Antibody Fv designs against a winged helix family transcriptional regulator from Chloroflexota

Target sequence: MIHAGDLVIDRERFLVTAHGHPVRLTFLEFNALWAIAEQDGRVISYEQLAESLWGDTAPDARRCLAVIVSRIRAKLGDQADVIDTVTRVGYRLAPSLAA

Starting Fv, with heavy (H:) and light (L:) chains each numbered sequentially and unprefixed residues belonging to the target: VH: DVQLQESGPSLVKPSQTLSLTCSVTGDSITNSYWSWIRKFPGNRLEYMGYVNYRGATNYNPSLKSRISITRDTSKNQYYLDLNSVTTEDTATYYCANLLRLYWGQGTLVTVSA VL: DIVLTQSPATLSVTPGNSVSLSCRASQSLDMGLHWYQQKSHESPRLLIKYRSMLGSGIPSRFSGSGSGTDFTLSINSVETEDFGMYFCQQNDYPPFTFGGGTKLEIK

This is the structural model for those sequences.
Amino acid sequence: MIHAGDLVIDRERFLVTAHGHPVRLTFLEFNALWAIAEQDGRVISYEQLAESLWGDTAPDARRCLAVIVSRIRAKLGDQADVIDTVTRVGYRLAPSLAA
Amino acid sequence: DVQLQESGPSLVKPSQTLSLTCSVTGDSITNSYWSWIRKFPGNRLEYMGYVNYRGATNYNPSLKSRISITRDTSKNQYYLDLNSVTTEDTATYYCANLLRLYWGQGTLVTVSA
Amino acid sequence: DIVLTQSPATLSVTPGNSVSLSCRASQSLDMGLHWYQQKSHESPRLLIKYRSMLGSGIPSRFSGSGSGTDFTLSINSVETEDFGMYFCQQNDYPPFTFGGGTKLEIK
């Protein structure tokens, strides 16, 4: 289980909640979010994330990753900023600011 | 360079338990999701279920009362048990990883008296 | 369960011509729509993953398109090696499901 601000990611239950409310992700979206989150704030490169998800790096992998991350962000709403893009490198999990 | 290989009996009698083994090489079953799929005569494919990296399972509701998927991480193998089979369970059974989209070779299991 | 309906059931084509195979989902899908080729007595061969990504070692005459509920596999200039069964598969939401298949045959 991983906590990032008000986001809770539970891989065993295949469950994500934001502010205690469920966020429905597709199978691929969940696994992408988990792979980013398990780096504990370190950057996962585009190549590493593609390998984690698909076991290889296909020519379209970066484009597909960008779409996946965009859709995750849309579903996270005000928690979208927990996924940070590190330009030309990859993604990392950055906690939302809390009061 | 990942290989998935099914093994087990090719003939099972009605009312018995169908038991198959998937041996995985080139990847570890302590990662990702490991599935069983079957193809019936007539080419219909059915997802049966998966076991994940921590041993948690997801089963097709159509099979939930009869199916068990287990694993042995020390052998890098995972298993299918399908209880109370009938002739309608005759199919080619595949092990597969449906996140990374790898498939085994398949093994035909015939259920016949 | 998300039902995948493939059409046509059989498609007869002269080699060199182009074809399109349809897969329609009973509910909207996201990225998790994949296409396989399967020949007799073989395991499925991945052609297109995640709607439009070409599988490893797959010729560029294969392409995938579509979104929502309507998806298409296109084969430009069909070759004799392309005859066989084609399946779509979804892994967006368990239980994962497969289409009934389209048989591509020589005319």

All structures and outcomes here came from computational prediction, not from an assay.

Mutant 1. H:Arg100→Ser + L:Ser56→Thr. In the starting design, the first baseline, H:Arg100 in CDR-H3 lay against Trp54, while L:Ser56 had no stable contact. The modelled interface deteriorated. H:Ser100 only grazed Leu53, Trp54 and Gly55, and L:Thr56 brushed Asp56. Serine was probably too short to cover the tryptophan, though neither replacement was tested alone.

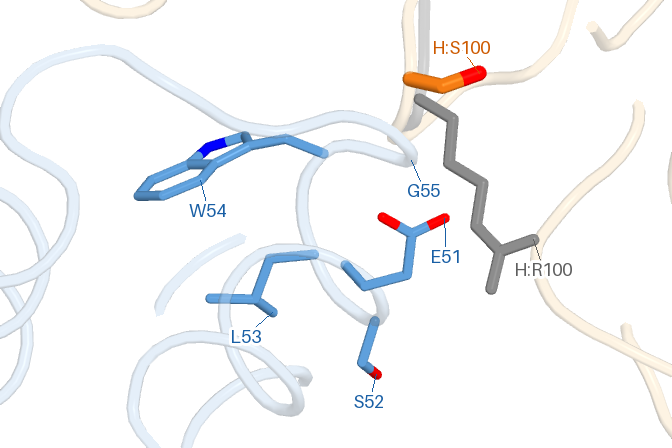
H:Arg100→Ser beside target residues Glu51 to Gly55, with the old side chain gray, the new one orange and the target blue. Dashes in these pictures mark polar contacts in a single prediction; some don't hold up in repeat predictions, and the text doesn't count them.

Mutant 2. H:Leu99→Phe. This CDR-H3 leucine packed against Phe27 and Asn31. Computed binding went down. Phenylalanine kept Phe27 but traded Asn31 for Leu28, and L:Met53 lost Cys64, suggesting that the ring shifted the fit.

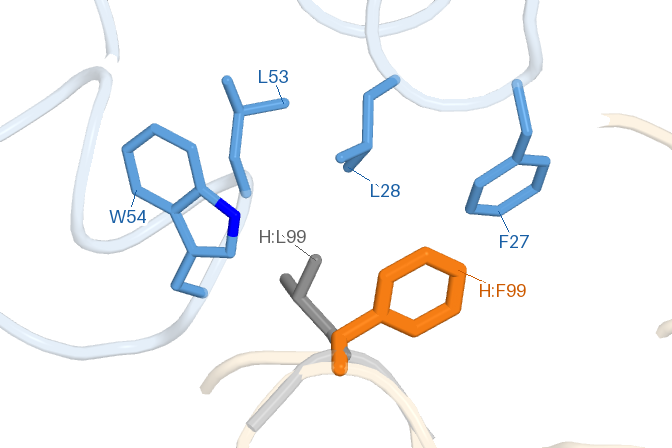
H:Leu99→Phe near Phe27, Leu28, Leu53 and Trp54, with the old binder laid onto the new pose.

Mutant 3. H:Tyr102→Glu + L:Asp92→Glu + L:Phe96→Val. H:Tyr102 had no regular partner. In CDR-L3, L:Asp92 rested on Thr26 and formed a backbone-to-backbone hydrogen bond with Phe27, whose side chain met L:Phe96. The result was a large predicted loss. The complex could not be placed reliably, so disruption around Phe27 was only a plausible cause.

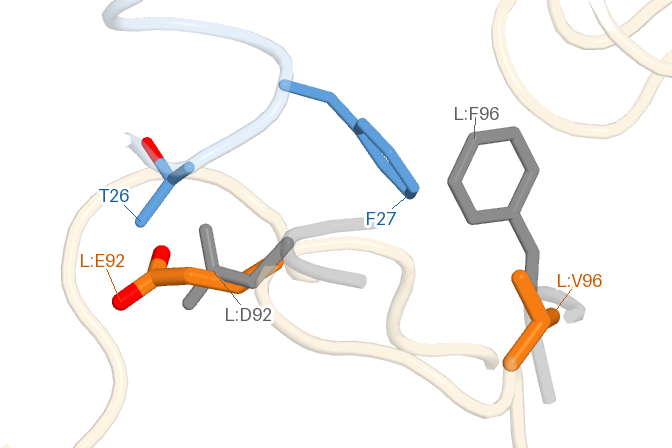
L:Asp92→Glu and L:Phe96→Val with Thr26 and Phe27.

Mutant 4. H:Leu99→Ile + L:Asp30→Ser + L:Asp92→Asn. H:Leu99 and L:Asp92 both met Phe27, and L:Asp30 in CDR-L1 formed a salt bridge with Arg71, close to the like-charged Glu29. Predicted affinity fell sharply. No trustworthy pose emerged. Serine could not supply a charge for Arg71, but its share of the loss was unknown.

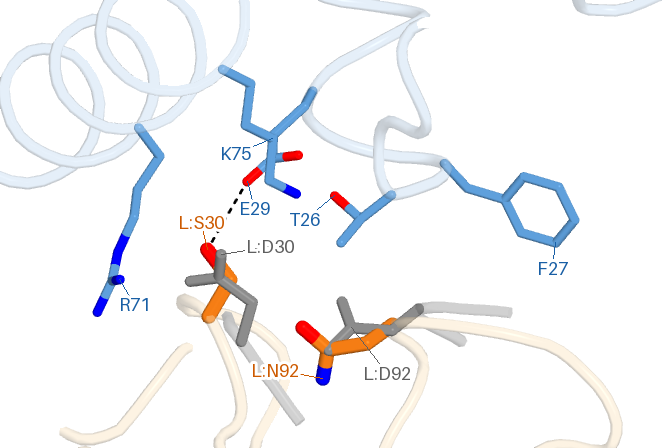
L:Asp30→Ser and L:Asp92→Asn with Thr26, Phe27, Glu29, Arg71 and Lys75.

Mutant 5. H:Leu99→Asn + L:Met53→Arg + L:Asp92→Gly. The leucine touched Phe27 and Asn31, the CDR-L2 methionine Trp54 and Cys64, and the aspartate Thr26 and Phe27. The combination was predicted to weaken binding. L:Arg53 gained salt bridges to Asp56 and Asp60, but H:Asn99 made only glancing contacts, L:Gly92 left Thr26, and H:Arg100 came off Trp54. Lost packing apparently outweighed the new charge pairs.

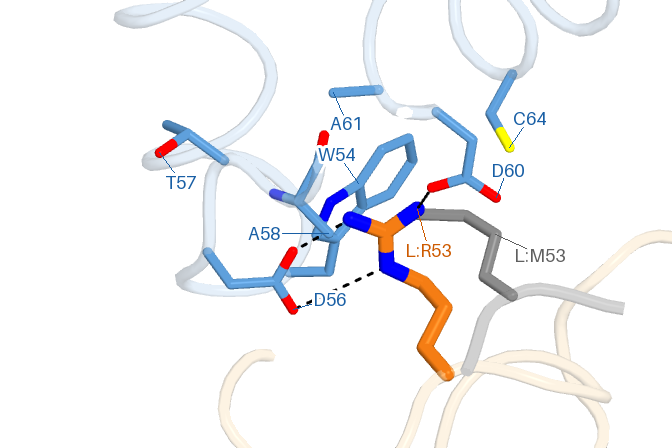
L:Met53→Arg with Trp54, Asp56, Asp60, Cys64 and neighboring target residues.

Mutant 6. L:Asp30→Glu + L:Tyr93→Trp. The aspartate paired with Arg71, and the CDR-L3 tyrosine lay on Arg24 and Thr26. The modelled interface improved, and this mutant became the baseline. L:Glu30, though still near Glu29, bridged to both Arg71 and Lys75 and packed on Thr26. L:Trp93 added Leu25, and L:Met31 picked up Val67 and Ile68. The acid's longer reach, the broader ring or both may have helped.

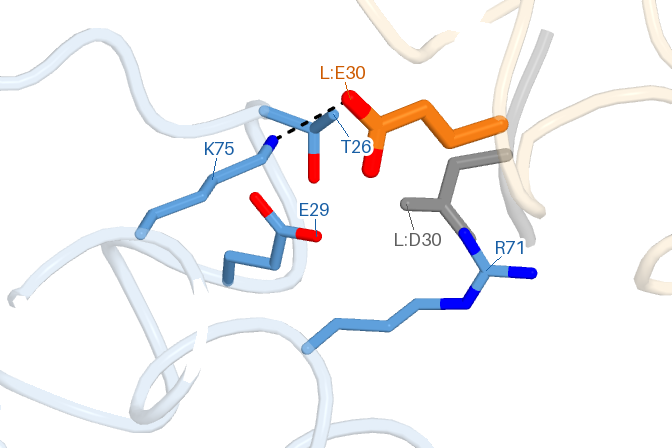
L:Asp30→Glu with Thr26, Glu29, Arg71 and Lys75.

Mutant 7. H:Arg54→Gly. This CDR-H2 arginine, salt-bridged to Glu12 at the start, only brushed it in the baseline. Predicted affinity rose, and the replacement was carried forward. Glycine made no lasting contact, while L:Glu30 gained packing on Arg71 and L:Met53 on Trp54. Removing a long, poorly engaged side chain perhaps let the Fv settle better.

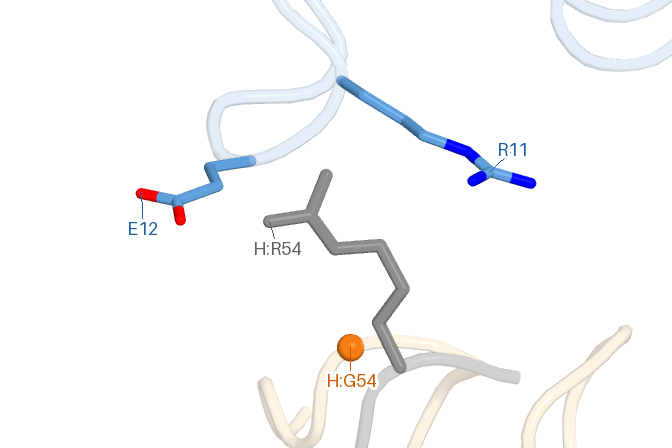
H:Arg54→Gly near Arg11 and Glu12.

Mutant 8. H:Tyr33→Val + H:Leu99→Tyr + L:Tyr50→Glu. H:Tyr33 in CDR-H1 touched Phe14, Phe27 and Asn31, hydrogen-bonding to the last. H:Leu99 shared Phe27 and Asn31, and L:Tyr50 in CDR-L2 covered Leu28 and Trp54. A predicted loss followed. H:Tyr99 added Leu53 and L:Glu50 hydrogen-bonded to Trp54, but H:Val33 retained only Phe27. Giving up the ring and hydroxyl at H:33 may have cost more than the additions returned.

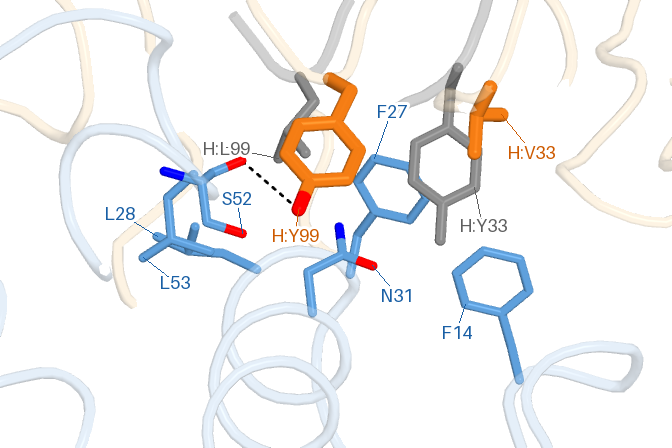
H:Leu99→Tyr and H:Tyr33→Val with Phe14, Phe27, Leu28, Asn31, Ser52 and Leu53.

Mutant 9. H:Tyr50→Leu + L:Asp92→Tyr + L:Trp93→Leu. H:Tyr50 in CDR-H2 skimmed Phe14 and Phe27, while the CDR-L3 pair lined Arg24 to Phe27. Computed binding dropped steeply. The pose was too uncertain to read, though altering both residues along that stretch could have unseated the loop.

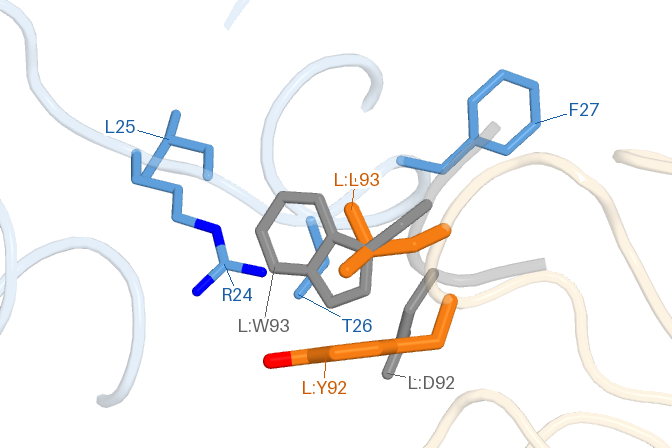
L:Trp93→Leu and L:Asp92→Tyr with Arg24, Leu25, Thr26 and Phe27.

Mutant 10. H:Gly54→Asp + H:Ala56→Gly. Neither CDR-H2 residue had a consistent target contact. Predicted affinity was essentially unchanged, and the baseline stayed. The new residues also stood clear of the target, which probably explained the tolerance. A new hydrogen bond from H:Tyr102 to the Gly55 backbone brought no evident benefit.

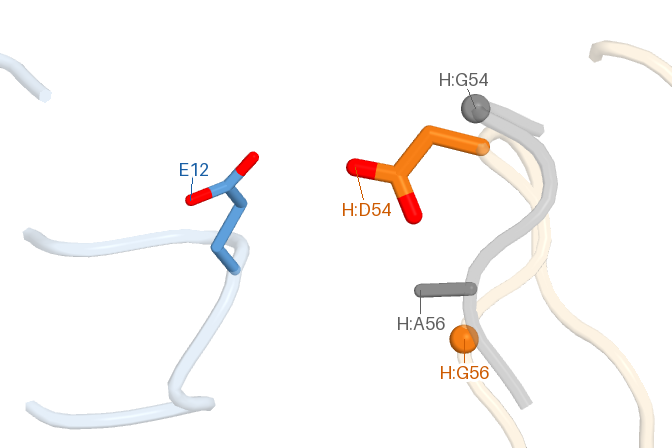
H:Gly54→Asp and H:Ala56→Gly with Glu12.

Mutant 11. L:Asp92→Gly. The aspartate packed on Thr26 and bonded to the Phe27 backbone. Computed binding went down. The backbone bond survived, but the Thr26 contact disappeared, as did the salt bridge from L:Glu30 to Lys75. The aspartate side chain therefore seemed to matter, possibly by steadying nearby CDR-L1.

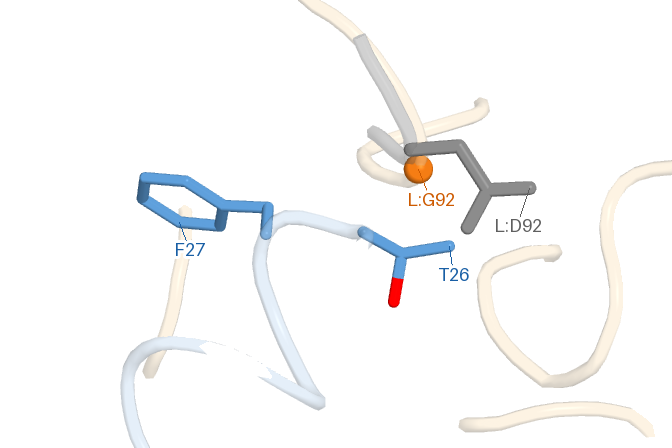
L:Asp92→Gly with Thr26 and Phe27.

Mutant 12. L:Asp92→Val. The baseline aspartate again sat against Thr26 and the Phe27 backbone. The modelled interface deteriorated markedly. Valine kept both contacts, yet L:Glu30 no longer packed on Thr26. A branched, nonpolar side chain may have disturbed this polar corner, but the contacts hardly explained so large a drop.

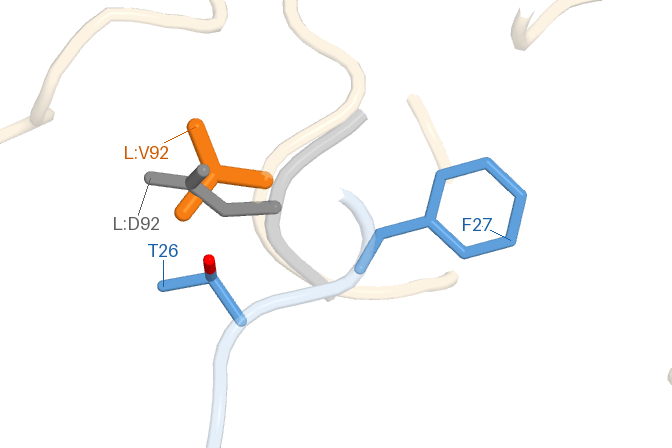
L:Asp92→Val with Thr26 and Phe27.

Mutant 13. H:Leu99→Tyr + L:Tyr50→Leu + L:Asp92→Glu. The old residues touched Phe27 and Asn31, Leu28 and Trp54, and Thr26 and Phe27, respectively. The mutant was predicted to weaken binding greatly. All those contacts persisted and H:Tyr99 added Leu53, but L:Glu30 again slipped off Thr26. This hinted that keeping the charge at L:92 was not enough, although the other replacements could have contributed.

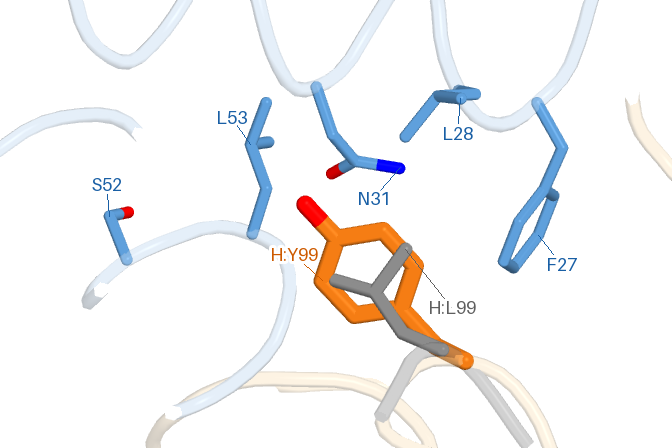
H:Leu99→Tyr with Phe27, Leu28, Asn31, Ser52 and Leu53.

Mutant 14. L:Met31→Phe + L:Asp92→Gly. The CDR-L1 methionine rested on Val67, and the aspartate on Thr26 and the Phe27 backbone. Predicted affinity fell a long way. L:Phe31 reached Leu28, Val67 and Ile68, while glycine kept only the backbone bond. Glycine alone had cost less in mutant 11, so the rigid ring probably fitted poorly despite touching more.

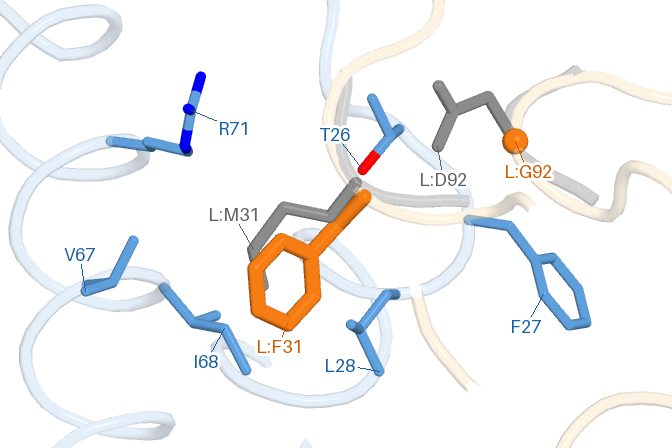
L:Met31→Phe and L:Asp92→Gly with Thr26, Phe27, Leu28, Val67, Ile68 and Arg71.

Mutant 15. H:Tyr33→Arg + L:Glu30→Pro. The tyrosine engaged Phe14, Phe27 and Asn31, and the glutamate paired with Arg71 and Lys75. The predicted loss was severe. No dependable binding arrangement was found. Removing an aromatic contact and the salt-bridging acid together was the likely reason.

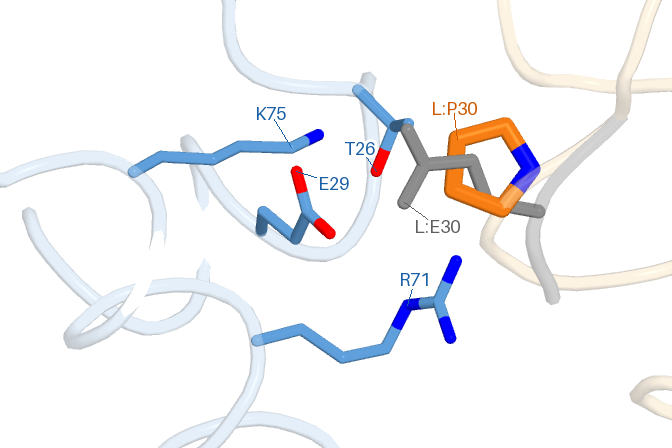
L:Glu30→Pro with Thr26, Glu29, Arg71 and Lys75, the mutant laid onto the earlier design's pose.

Mutant 16. H:Tyr53→Pro + L:Arg51→Ile + L:Pro94→Leu. H:Tyr53 in CDR-H2 packed on and hydrogen-bonded to Arg11, L:Arg51 in CDR-L2 sat near the like-charged Arg71, and L:Pro94 in CDR-L3 had no steady partner. Computed binding went up, making this the new baseline. H:Pro53 still packed on Arg11, L:Ile51 stood clear of the target, and L:Leu94 reached Phe14. H:Asn52 and H:Arg100 gained hydrogen bonds to the backbones of Arg11 and Glu51. Relieved repulsion, new hydrophobic packing and a reshaped CDR-H2 could each have contributed.

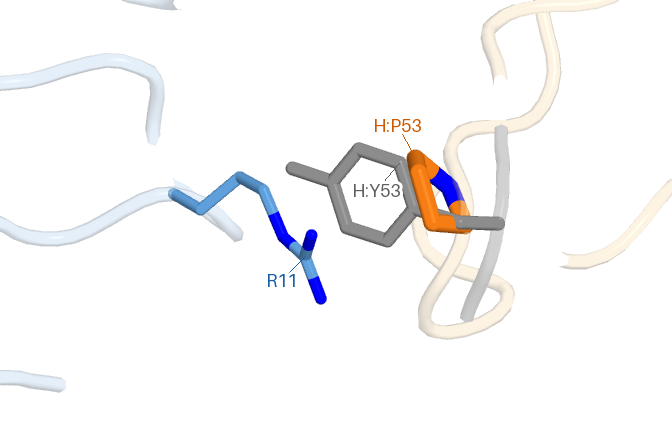
H:Tyr53→Pro with Arg11.

Mutant 17. L:Asp92→Phe. The aspartate still met Thr26 and the Phe27 backbone. The modelled interface deteriorated sharply. Phenylalanine preserved both contacts, but L:Glu30 left Thr26, and the hydrogen bonds from H:Asn52 to Arg11 and H:Arg100 to Glu51 vanished. The bulky ring may have nudged the whole Fv out of position.

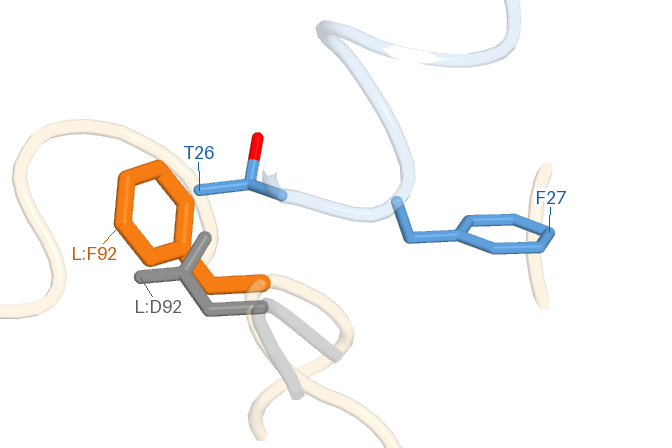
L:Asp92→Phe with Thr26 and Phe27.

The best design was mutant 16, carrying H:Tyr53→Pro + H:Arg54→Gly + L:Asp30→Glu + L:Arg51→Ile + L:Tyr93→Trp + L:Pro94→Leu. Its interface was modelled confidently, and its predicted binding was far above that of the start.

Final sequence: VH: DVQLQESGPSLVKPSQTLSLTCSVTGDSITNSYWSWIRKFPGNRLEYMGYVNPGGATNYNPSLKSRISITRDTSKNQYYLDLNSVTTEDTATYYCANLLRLYWGQGTLVTVSA VL: DIVLTQSPATLSVTPGNSVSLSCRASQSLEMGLHWYQQKSHESPRLLIKYISMLGSGIPSRFSGSGSGTDFTLSINSVETEDFGMYFCQQNDWLPFTFGGGTKLEIK

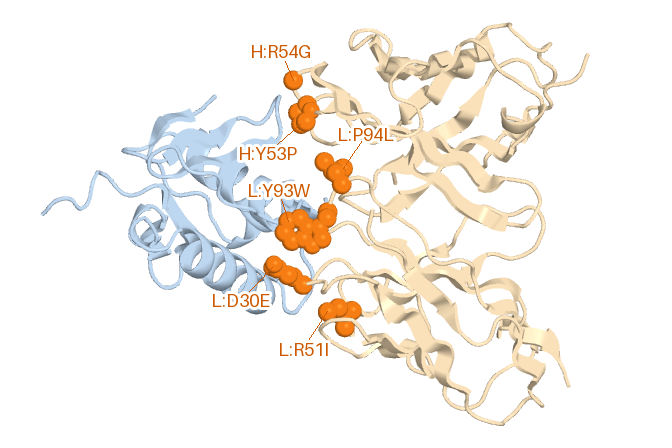
The final complex, with the target pale blue, the binder pale orange and side chains that differ from the start as orange spheres.

Against this target, the predictions favored enclosing Phe27 with aromatic and aliphatic side chains: H:Tyr33, which also hydrogen-bonded to Asn31, together with H:Tyr50, H:Leu99 and L:Phe96. Beside Thr26 they favored aspartate at L:92, where every mutant carrying another residue fared worse, even when the backbone bond remained. The best design covered Trp54 with H:Arg100 and L:Tyr50 and offered Arg71 and Lys75 a long acid at L:30. It also had a broad ring at L:93 along Arg24 to Thr26, flexible methionine at L:31, leucine at L:94 against Phe14, and a neutral residue at L:51, although the gains at L:30, L:51, L:93 and L:94 came only in combinations.

The predictions argued against phenylalanine at H:99, probably also at L:31, and against retaining the loosely engaged arginine at H:54, where glycine or aspartate served. They gave no support to trading packing around Phe27 and Trp54 for extra polar contacts.